User: What surface does this 65-residue minibinder cover on its target, a PD-(D/E)XK motif protein from Gammaproteobacteria?

Target: MTNKVKDIWDAVKSETGGSGFRRVDVEHILDFYAGVDPLSRFTLLLITKENPGVDLELQSVKIHTVLREDGRWSLLFILEQPDLFELFRLFCEDLISSSRQCMDKSKGLSFVLARLVSWRLLFERGNLGLLTESQVRGLSGELLHLKTLIEIIGAPAAIQSWKGPDQADQDFQFEKLAWEVKTIWPSINEVIIASEKQLDYTHRELQLVVVQLGQGTENTVNGFTLNQLVNDVRKLLKSDFETYSSFENSLLKSGYSALPDYDSQVMILYNIIHYNVVAGFPCIRPQDLALGLSGVKYKLNLNNCTPFQI

Starting binder: MLRWFTFRGKRWRFYEDDEPLSPNSRILTVRSDDGETLRAYADFSLKMVWLSDDEGEEWIFYLND

Backbone model:
């Protein structure tokens, strides 16, 4: 689909002789403009009533704040590294689209500033590549479980419990409960456990959640994509901006952005199977290892987990 | 004042100063080489002009000396 920010940058170049800005969207509560500065650098401009007070730096993106003669502030994000254009374009699209749900200009500005913290890591790495097929499936499994938790413990608690994006030992942690999510093809009867900590039930009531995702096509009844799953969760959060903001930041940490490339990977949910990870469950814990051993990765045969199925 | 900007393939210049807002800013009319006019806000300290076109799109231009 059309790249809205890129179309604006192109229009500015053609309409203004090579520099200037155009308003991104008059219907947006925040006053975003996209354009090109006098040195031909791609720029996102946000005009605010309040001093943004930015004390964060992004690698390869200059952040510049200027007091205007009308008493408002110009907050400029300027791309200094041309070969990071696609990352910058996604950054700009993200700031604009993610802040659209704000009902208050001041909270919208605060949201944008907080969003910069999430983007700093990505700019330090210098790319935001496509998630692999395996990563798309894994994130989809986590989002499916997240949707279930929203119905059980409510959206604020469910989003707060989601620790997979933080690379925590378990994907979900809520009070004394924890869930480790593994996504498999329906024909596969094993899961990969990435460390001795993932199934460590010592301190929490732990479940292994196995999500069976099959492959579909655009004609598949009840098929879905990662982009659709993300939008489904967003709809559940539309009236709670703080929870929405937390969800969007967690998505960004997972490496997700709304790329059209994900729309061609259609999945089908076959089943979600829960196992109680308790004494007798086949797993390795830190206490099972000899002193000095760590980082154990192993395969778990689900046939041996059947007695623990919920 | 010889400040100008390019928009839609034309040069636009200050045509009429209606009201200064501060020592370095004004609301004024800009006029293209072919006589088209628009209302604009100029910020001379930033060397920028802000206007809405006839379709309601908002634009910001850098002024050239």
């Amino acid at each position: 689909m059309t790249n809205k920010v890129k179309d604006i940058w192109d229009a500015v170049k053609s309409e203004t002789g090579g520099s200037g800005f155009r308003r991104v969207d008059v219907e947006h509560i925040l006053d975003f403009y996209a354009g090109v500065d006098p040195l031909s650098r791609f720029t996102l401009l946000l005009i605010t009533k309040e001093n943004p007070g930015v004390d964060l730096e992004l690698q390869s993106v200059k952040i510049h704040t200027v007091l205007r003669e009308d008493g408002r502030w110009s907050l400029l994000f300027i791309l200094e590294q041309p070969d990071l254009f696609e990352l910058f374009r996604l950054f700009c699209e993200d700031l604009i689209s993610s802040s659209r749900q704000c009902m208050d200009k001041s909270k919208g500005l605060s949201f944008v500033l907080a969003r910069l913290v999430s983007w700093r890591l990505l700019f330090e790495r210098g790319n935001l590549g496509l998630l692999t097929e395996s990563q798309v499936r894994g994130l989809s499994g986590e989002l499916l479980h997240l949707k279930t938790l929203i119905e059980i413990i409510g959206a604020p608690a469910a989003i707060q419990s989601w620790k997979g994006p933080d690379q925590a030992d378990q994907d979900f942690q809520f009070e004394k409960l924890a869930w480790e999510v593994k996504t498999i093809w329906p024909s596969i009867n094993e899961v990969i456990i990435a460390s001795e900590k993932q199934l460590d039930y010592t301190h929490r009531e732990l479940q292994l959640v196995v999500v069976q995702l099959g492959q579909g096509t655009e004609n598949t009844v009840n098929g879905f994509t990662l982009n659709q799953l993300v939008n489904d969760v967003r709809k559940l959060l539309k009236s709670d901006f703080e929870t929405y903001s937390s969800f969007e930041n967690s998505l960004l940490k997972s490496g997700y952005s709304a790329l059209p490339d994900y729309d061609s990977q259609v999945m089908i949910l076959y089943n979600i199977i829960h196992y109680n990870v308790v004494a007798g469950f086949p797993c390795i814990r830190p206490q099972d290892l000899a002193l000095g051993l760590s980082g154990v990765k192993y395969k778990l045969n689900l046939n041996n987990c059947t007695p623990f199925q919920i | 004042m010889l400040r100008w900007f390019t928009f839609r393939g034309k040069r636009w210049r200050f045509y009429e100063d209606d009201e200064p807002l501060s020592p370095n800013s004004r609301i004024l009319t800009v006029r293209s080489d072919d006589g088209e006019t628009l209302r604009a806000y100029a910020d001379f300290s930033l060397k920028m002009v802000w206007l809405s076109d006839d379709e309601g799109e908002e634009w910001i231009f850098y002024l050239n000396d």

Expert: It covers the target's strand from Phe21 to Arg23, the helix bearing Glu15, and the region around Arg68 and Glu69. The binder's sixth strand pairs with that target strand through backbone hydrogen bonds. All structures and binding changes here are computed predictions, not observations.

User: The first step is D43G+I60V+Y62W. Binder Asp43 hydrogen-bonds to target Glu69, while Ile60 and Tyr62, on the binder's pairing strand, rest against target Phe21 and its surroundings. Would binding differ?

Expert: Yes, it is predicted to be far weaker, with no reliable bound arrangement. Losing a hydrogen bond while resizing two packing side chains may spoil the fit. The starting binder remains the parent sequence, the best so far, on which each step builds.

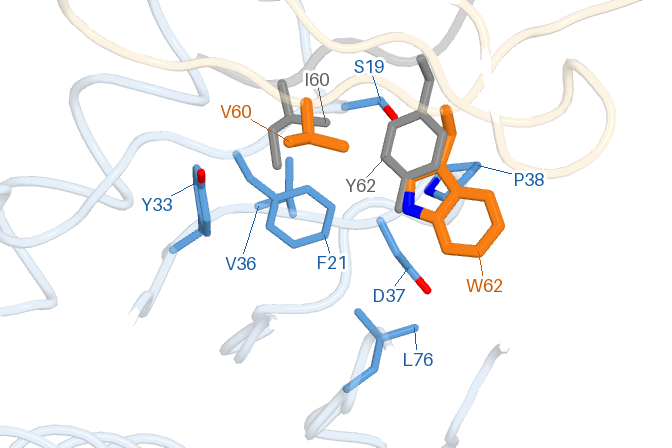
Y62W and I60V near target Phe21, Tyr33 and Pro38, with old side chains gray, new ones orange and target residues blue. These views use one predicted model apiece and draw its polar contacts as dashes; some don't hold up in repeat predictions, and the text doesn't count them.

User: Binder Phe7 lies against target Glu15; in a binder loop, Ser22 hydrogen-bonds to target Glu69 and Ser25 grazes it. Estimate whether F7I+S22A+S25T improves, impairs or maintains binding.

Expert: It likely impairs binding severely, and no dependable complex emerges. The missing aromatic ring or serine hydroxyl could be responsible.

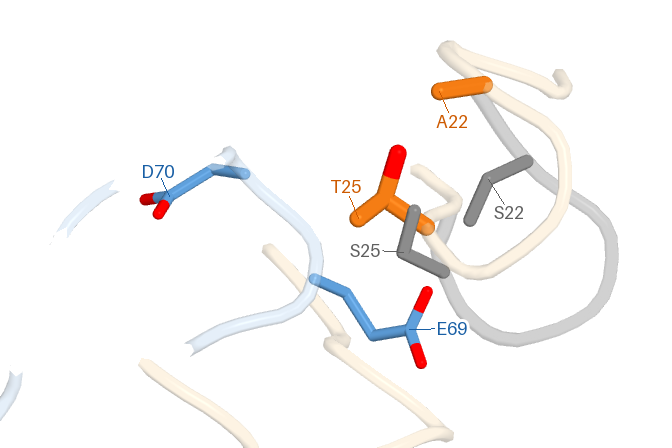
S22A and S25T overlaid on the parent's pose, beside target Glu69 and Asp70.

User: Next is F7W+M48I+E58I. Binder Phe7 meets target Glu15, Met48 meets target Phe21, and Glu58 makes a salt bridge to target Arg23 and a hydrogen bond to target Tyr33. Is the target held more firmly?

Expert: No, less firmly, by prediction. Binder Trp7 keeps its contact, but Ile48 leaves target Phe21. Binder Ile58 retains backbone pairing and leans on target Val26 and Tyr33, which perhaps cannot repay the lost salt bridge.

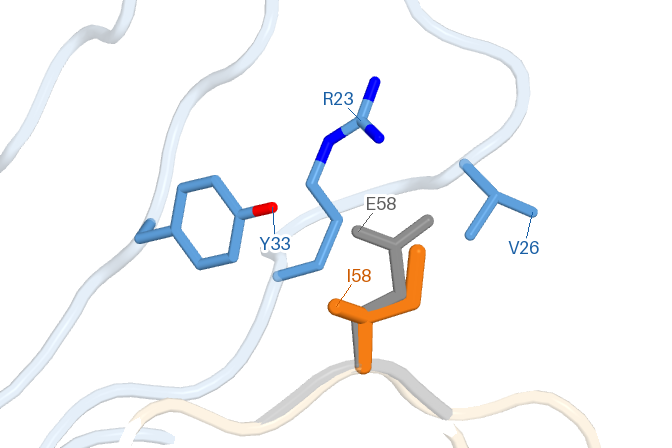
E58I among target Arg23, Val26 and Tyr33.

User: Binder Phe7 and Arg8 engage target Glu15, Asn24 touches target Glu69, and Glu57 pairs with target Arg22. Is the effect of F7Y+R8L+N24S+E57N on affinity positive, negative or null?

Expert: Strongly negative in the prediction, which cannot place the binder reliably. Neutral residues at binder positions 8 and 57 cannot form the original salt bridges, a plausible cost.

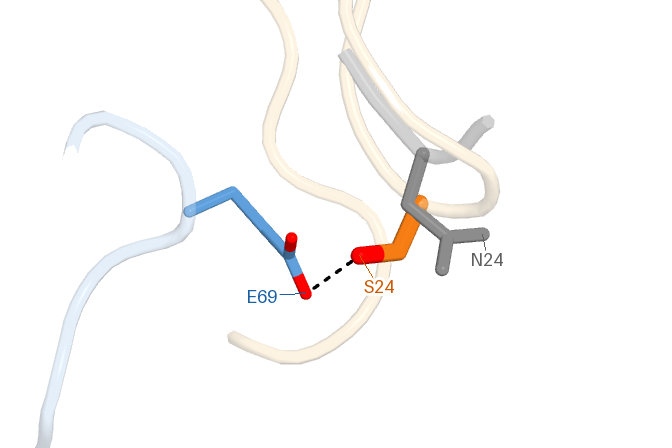
N24S beside target Glu69.

User: Binder Arg8 pairs with target Glu15, Tyr41 hydrogen-bonds to the backbone of target Asp70, and Ile60 and Tyr62 cover target Phe21. Characterise the outcome of R8K+Y41F+I60V+Y62S.

Expert: Greatly impaired binding is predicted, without a trustworthy pose. Lysine preserves the charge, so suspicion falls more on the smaller pairing-strand side chains, though nothing isolates them.

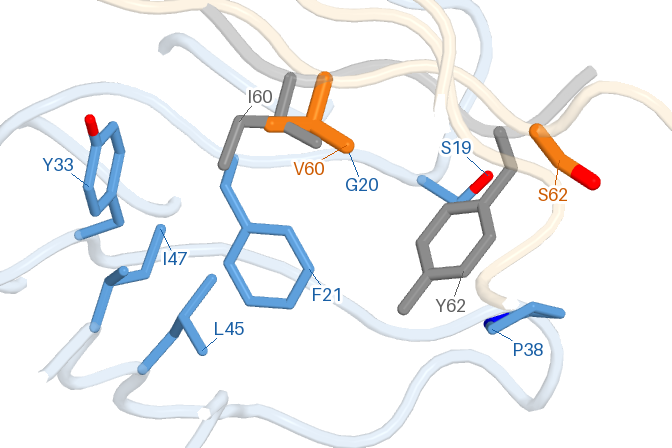
Y62S and I60V overlaid on the parent's pose, near target Phe21, Tyr33 and Pro38.

User: Binder Thr6 touches target Thr16 and Gly17, Trp50 rests on target Tyr33 and Arg72, Glu57 pairs with target Arg22, and binder Leu28 has no lasting contact. Does T6R+L28V+W50L+E57N leave binding unchanged?

Expert: Yes, predicted binding is about the same, so the parent sequence stays. Binder Arg6 still meets target Thr16, while Leu50 and Asn57 only brush the target. The large ring and this salt bridge appear dispensable.

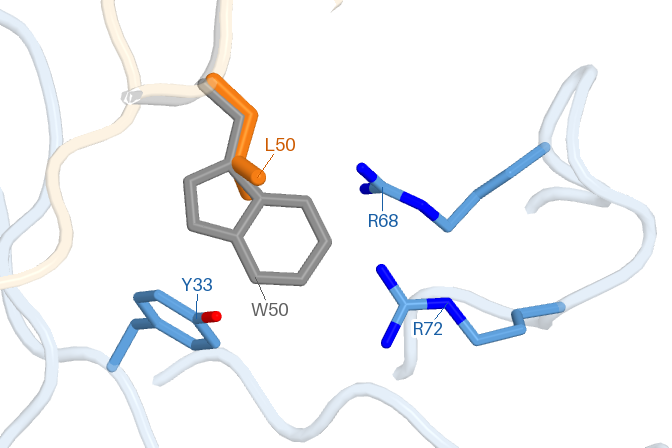
W50L near target Tyr33, Arg68 and Arg72.

User: Binder Phe7 touches target Glu15, Trp59 nestles among target Val12, Glu15, Thr16 and Arg22, and binder Tyr62 spans target Phe21 and Pro38. Would F7K+W59T+Y62W bind any differently?

Expert: Yes, far more weakly as modelled, with no convincing placement. Threonine probably cannot fill the space that tryptophan occupies between the target's helix and strand, although the other substitutions may contribute.

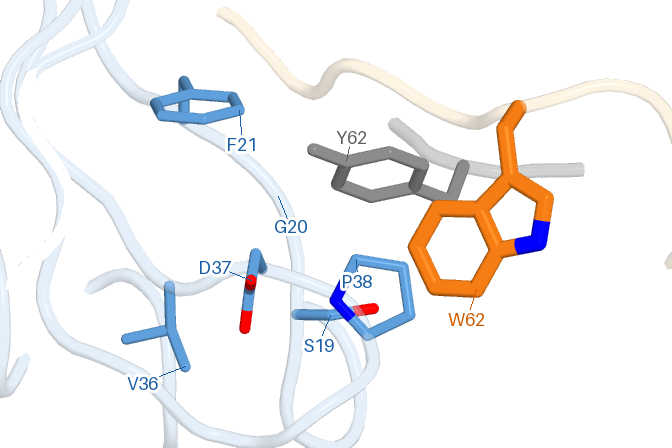
Y62W overlaid on the parent's pose, near target Phe21, Asp37 and Pro38.

User: Binder Asn24 touches target Glu69 and Trp50 rests on target Tyr33 and Arg72; binder Leu28 and Ser32 lack steady contacts. Estimate what N24L+L28V+S32D+W50D does to binding.

Expert: It likely improves binding, and this becomes the parent sequence. Binder Asp50, on the fifth strand, forms salt bridges with target Arg68 and Arg72, while the other new residues make no steady contact. Binder Arg26 gains a bridge to target Glu69, though binder Ser22 and Tyr41 lose hydrogen bonds. An acid facing two arginines is an attractive explanation, but the credit belongs to the set.

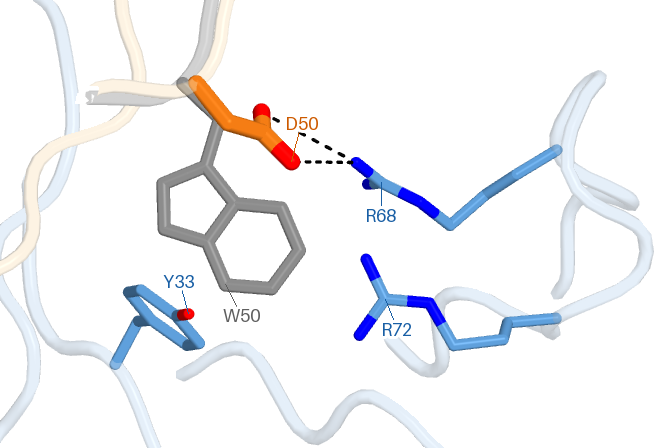
W50D near target Tyr33, Arg68 and Arg72.

User: Binder Phe7 meets target Glu15, Leu46 lies on target Val66 and Arg68, and binder Ile60 and Tyr62 cover target Phe21. I'm curious whether F7M+L46A+I60E+Y62F holds the target more firmly.

Expert: No, much less firmly, by prediction. Binder Glu60 reaches target Arg68 but sits against hydrophobic target Phe21, Leu45 and Ile47, where burying a charge is probably costly. Binder Met7 and Ala46 make only glancing contact, Phe62 loses target Ser19 and Gly20, and binder Arg8 and Arg26 lose their salt bridges.

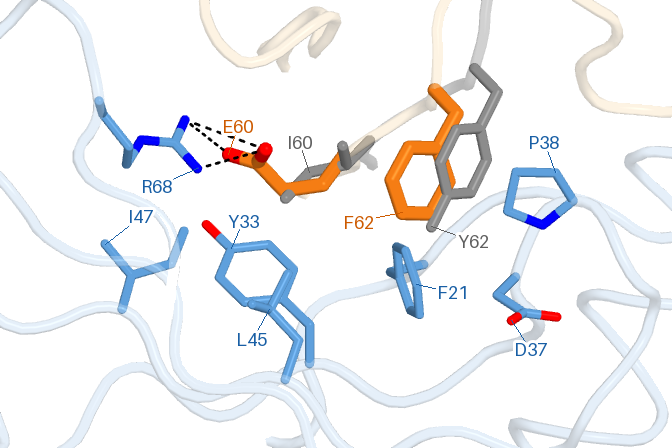
I60E and Y62F among target Phe21, Leu45, Ile47 and Arg68.

User: Binder Arg8 pairs with target Glu15, Asp50 with target Arg68 and Arg72, and binder Phe61 rests on target Thr16. Is the effect of R8F+D50W+F61I positive, negative or null?

Expert: Negative for computed affinity. Binder Phe8 keeps the backbone hydrogen bond, Trp50 hydrogen-bonds to target Tyr33, and Ile61 still meets target Thr16. The salt bridges from binder positions 8, 50 and 57 disappear, suggesting that charge pairing matters.

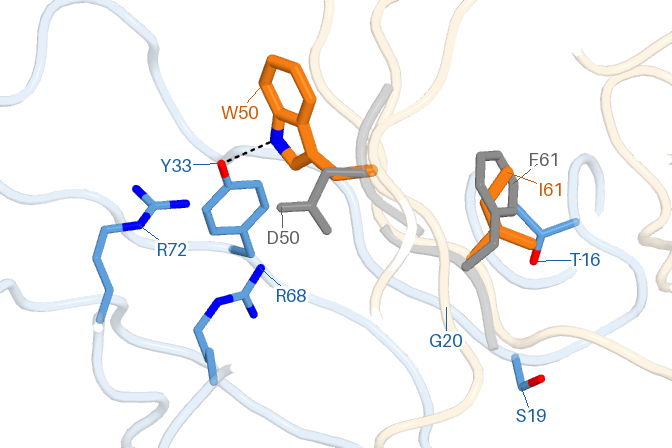
D50W and F61I with target Thr16, Tyr33, Arg68 and Arg72.

User: Binder Phe7 and Arg8 engage target Glu15, while Asp43 and the backbone of Phe44 hydrogen-bond to target Glu69. Characterise the outcome of F7Y+R8M+D43S+F44Y.

Expert: Predicted binding is badly impaired. Binder Met8 and Tyr44 keep their backbone bonds, but Met8 cannot form a salt bridge, and Tyr7 and Ser43 scarcely reach the target. Two separate patches seem to loosen together.

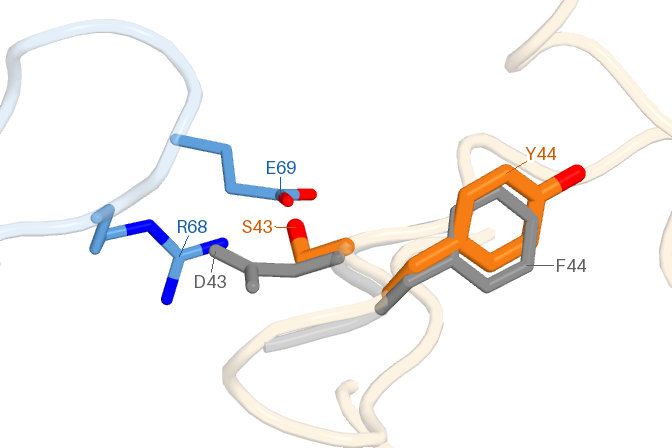
D43S and F44Y beside target Arg68 and Glu69.

User: Binder Arg26 pairs with target Glu69, Leu46 lies on target Val66 and Arg68, and binder Trp59 sits between the target's helix and strand. Does R26I+L46Y+W59D leave binding unchanged?

Expert: No, predicted binding drops steeply, leaving no credible pose. Aspartate at binder position 59 removes a broad packing surface and may repel target Glu15, on top of the lost salt bridge.

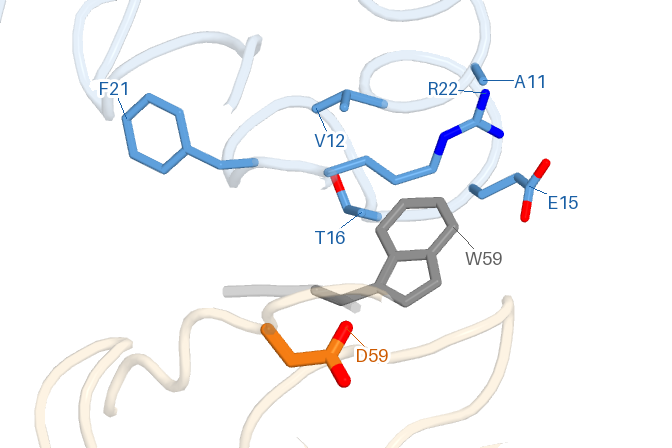
W59D overlaid on the parent's pose, among target Val12, Glu15, Thr16 and Arg22.

User: Binder Thr6 and Trp59 both touch target Thr16, Glu58 pairs with target Arg23, and Tyr62 covers target Phe21. Would T6L+E58F+W59R+Y62I bind differently from the parent sequence?

Expert: Yes, it is expected to bind far more weakly, and its placement is uncertain. Stripping an acid and both original aromatic side chains from these pairing-strand positions probably disrupts the fit.

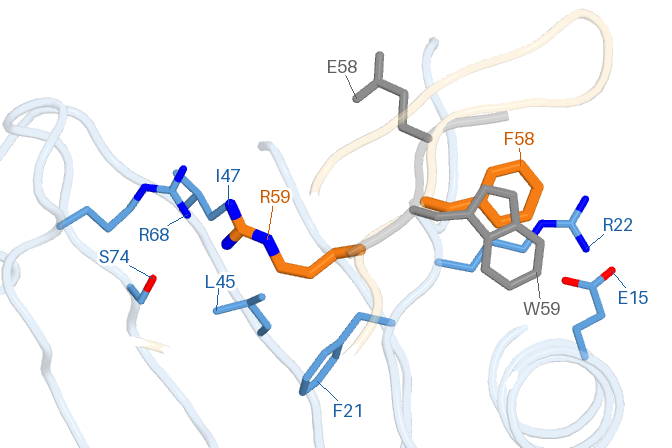
W59R and E58F with target Glu15, Phe21, Arg22 and Arg68.

User: Binder Phe7 meets target Glu15, Arg26 and Ser45 engage target Glu69, and Glu58 links to target Arg23 and Tyr33. Estimate the effect of F7I+R26N+S45H+E58Q.

Expert: It likely impairs binding. Binder His45 preserves serine's contacts, but Ile7 hardly reaches target Glu15. Binder Asn26 and Gln58 offer neutral hydrogen bonds in place of salt bridges, which may hold these charged partners less well.

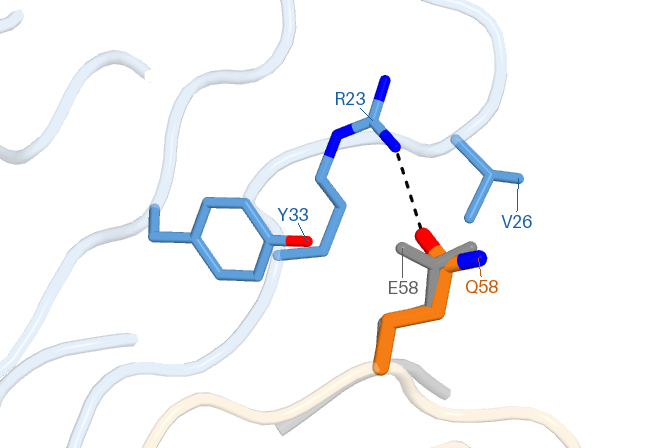
E58Q among target Arg23, Val26 and Tyr33.

User: Binder Ser25 and Leu38 have no lasting contacts, and its loop residue Phe44 bonds to target Glu69 through the backbone. Does S25G+L38N+F44L leave the target bound more firmly?

Expert: Yes, more firmly in the prediction, making this the parent sequence. Binder Leu44 keeps the backbone bond, while Gly25 and Asn38 have no steady partners. Binder Leu21 now meets target Glu69, but binder Arg8, Tyr41 and Ser45 lose some packing. These contacts do not explain the gain.

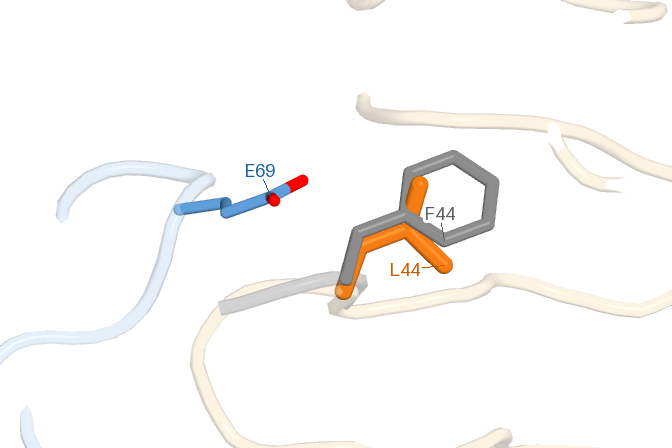
F44L beside target Glu69.

User: Binder Arg8 and Asp50 pair with target Glu15 and Arg68 respectively, binder Leu44 bonds to target Glu69, and Gly56 skims target Val26. Is the effect of R8Y+L44V+D50N+G56Q positive, negative or null?

Expert: Sharply negative for predicted affinity, with no well-defined complex. Neutralising binder positions 8 and 50 together again accompanies a loss, consistent with useful salt bridges there.

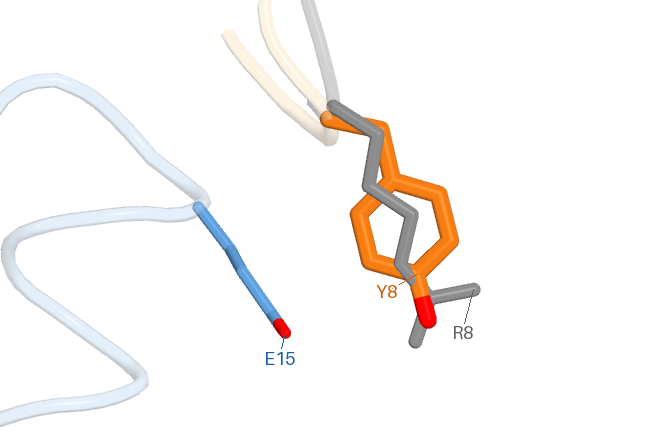
R8Y beside target Glu15.

User: Binder Ser22 and Asp34, in loops, and Lys47, on the fifth strand, make no persistent target contact. Characterise the outcome of S22T+D34E+K47N.

Expert: Essentially unchanged binding is predicted, so the parent sequence stays. The new residues also lack steady contacts, which probably explains the tolerance.

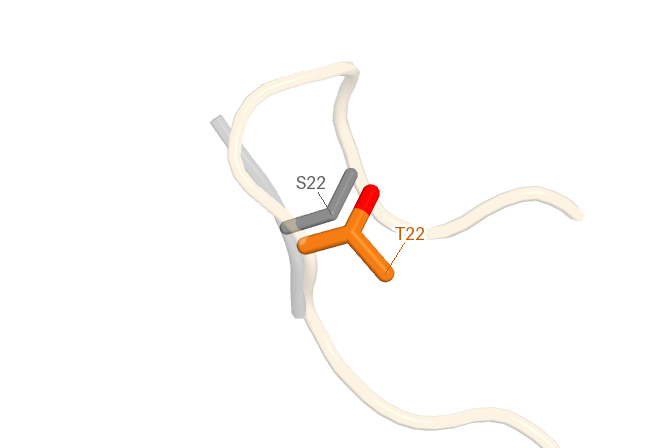
S22T, with no target residue close enough to be drawn.

User: Which design is best overall, and what does this target want?

Expert: The best carries N24L+S25G+L28V+S32D+L38N+F44L+W50D. It has a confidently modelled interface and is predicted to bind better than the start.

Final binder: MLRWFTFRGKRWRFYEDDEPLSPLGRIVTVRDDDGETNRAYADLSLKMVDLSDDEGEEWIFYLND

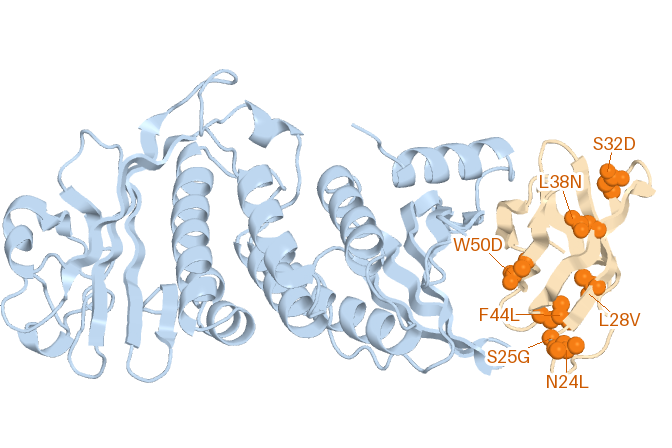
The final complex, with the target pale blue, the binder pale orange and side chains that differ from the start as orange spheres.

The predictions favor an intact pairing strand on the binder: acidic Glu58 facing target Arg23, large aromatic Trp59 against the target's helix, hydrophobic Ile60 on target Phe21 and Tyr33, and binder Tyr62 spread across the adjoining target loops.

Around that strand they favor complementary charges, with binder Arg8 facing target Glu15, Arg26 facing target Glu69, and Asp50 facing target Arg68. They also favor keeping the binder's Phe7 ring, Asp43 hydrogen bond and Leu46 hydrophobic packing, whereas its positions 6 and 57 seem more forgiving.

Because substitutions always come in groups, each preference is an inference. Taken together, the predictions argue against shrinking or charging the binder's packing residues at 59, 60 and 62, replacing its Phe7, or neutralising its charges at 8, 26, 50 and 58.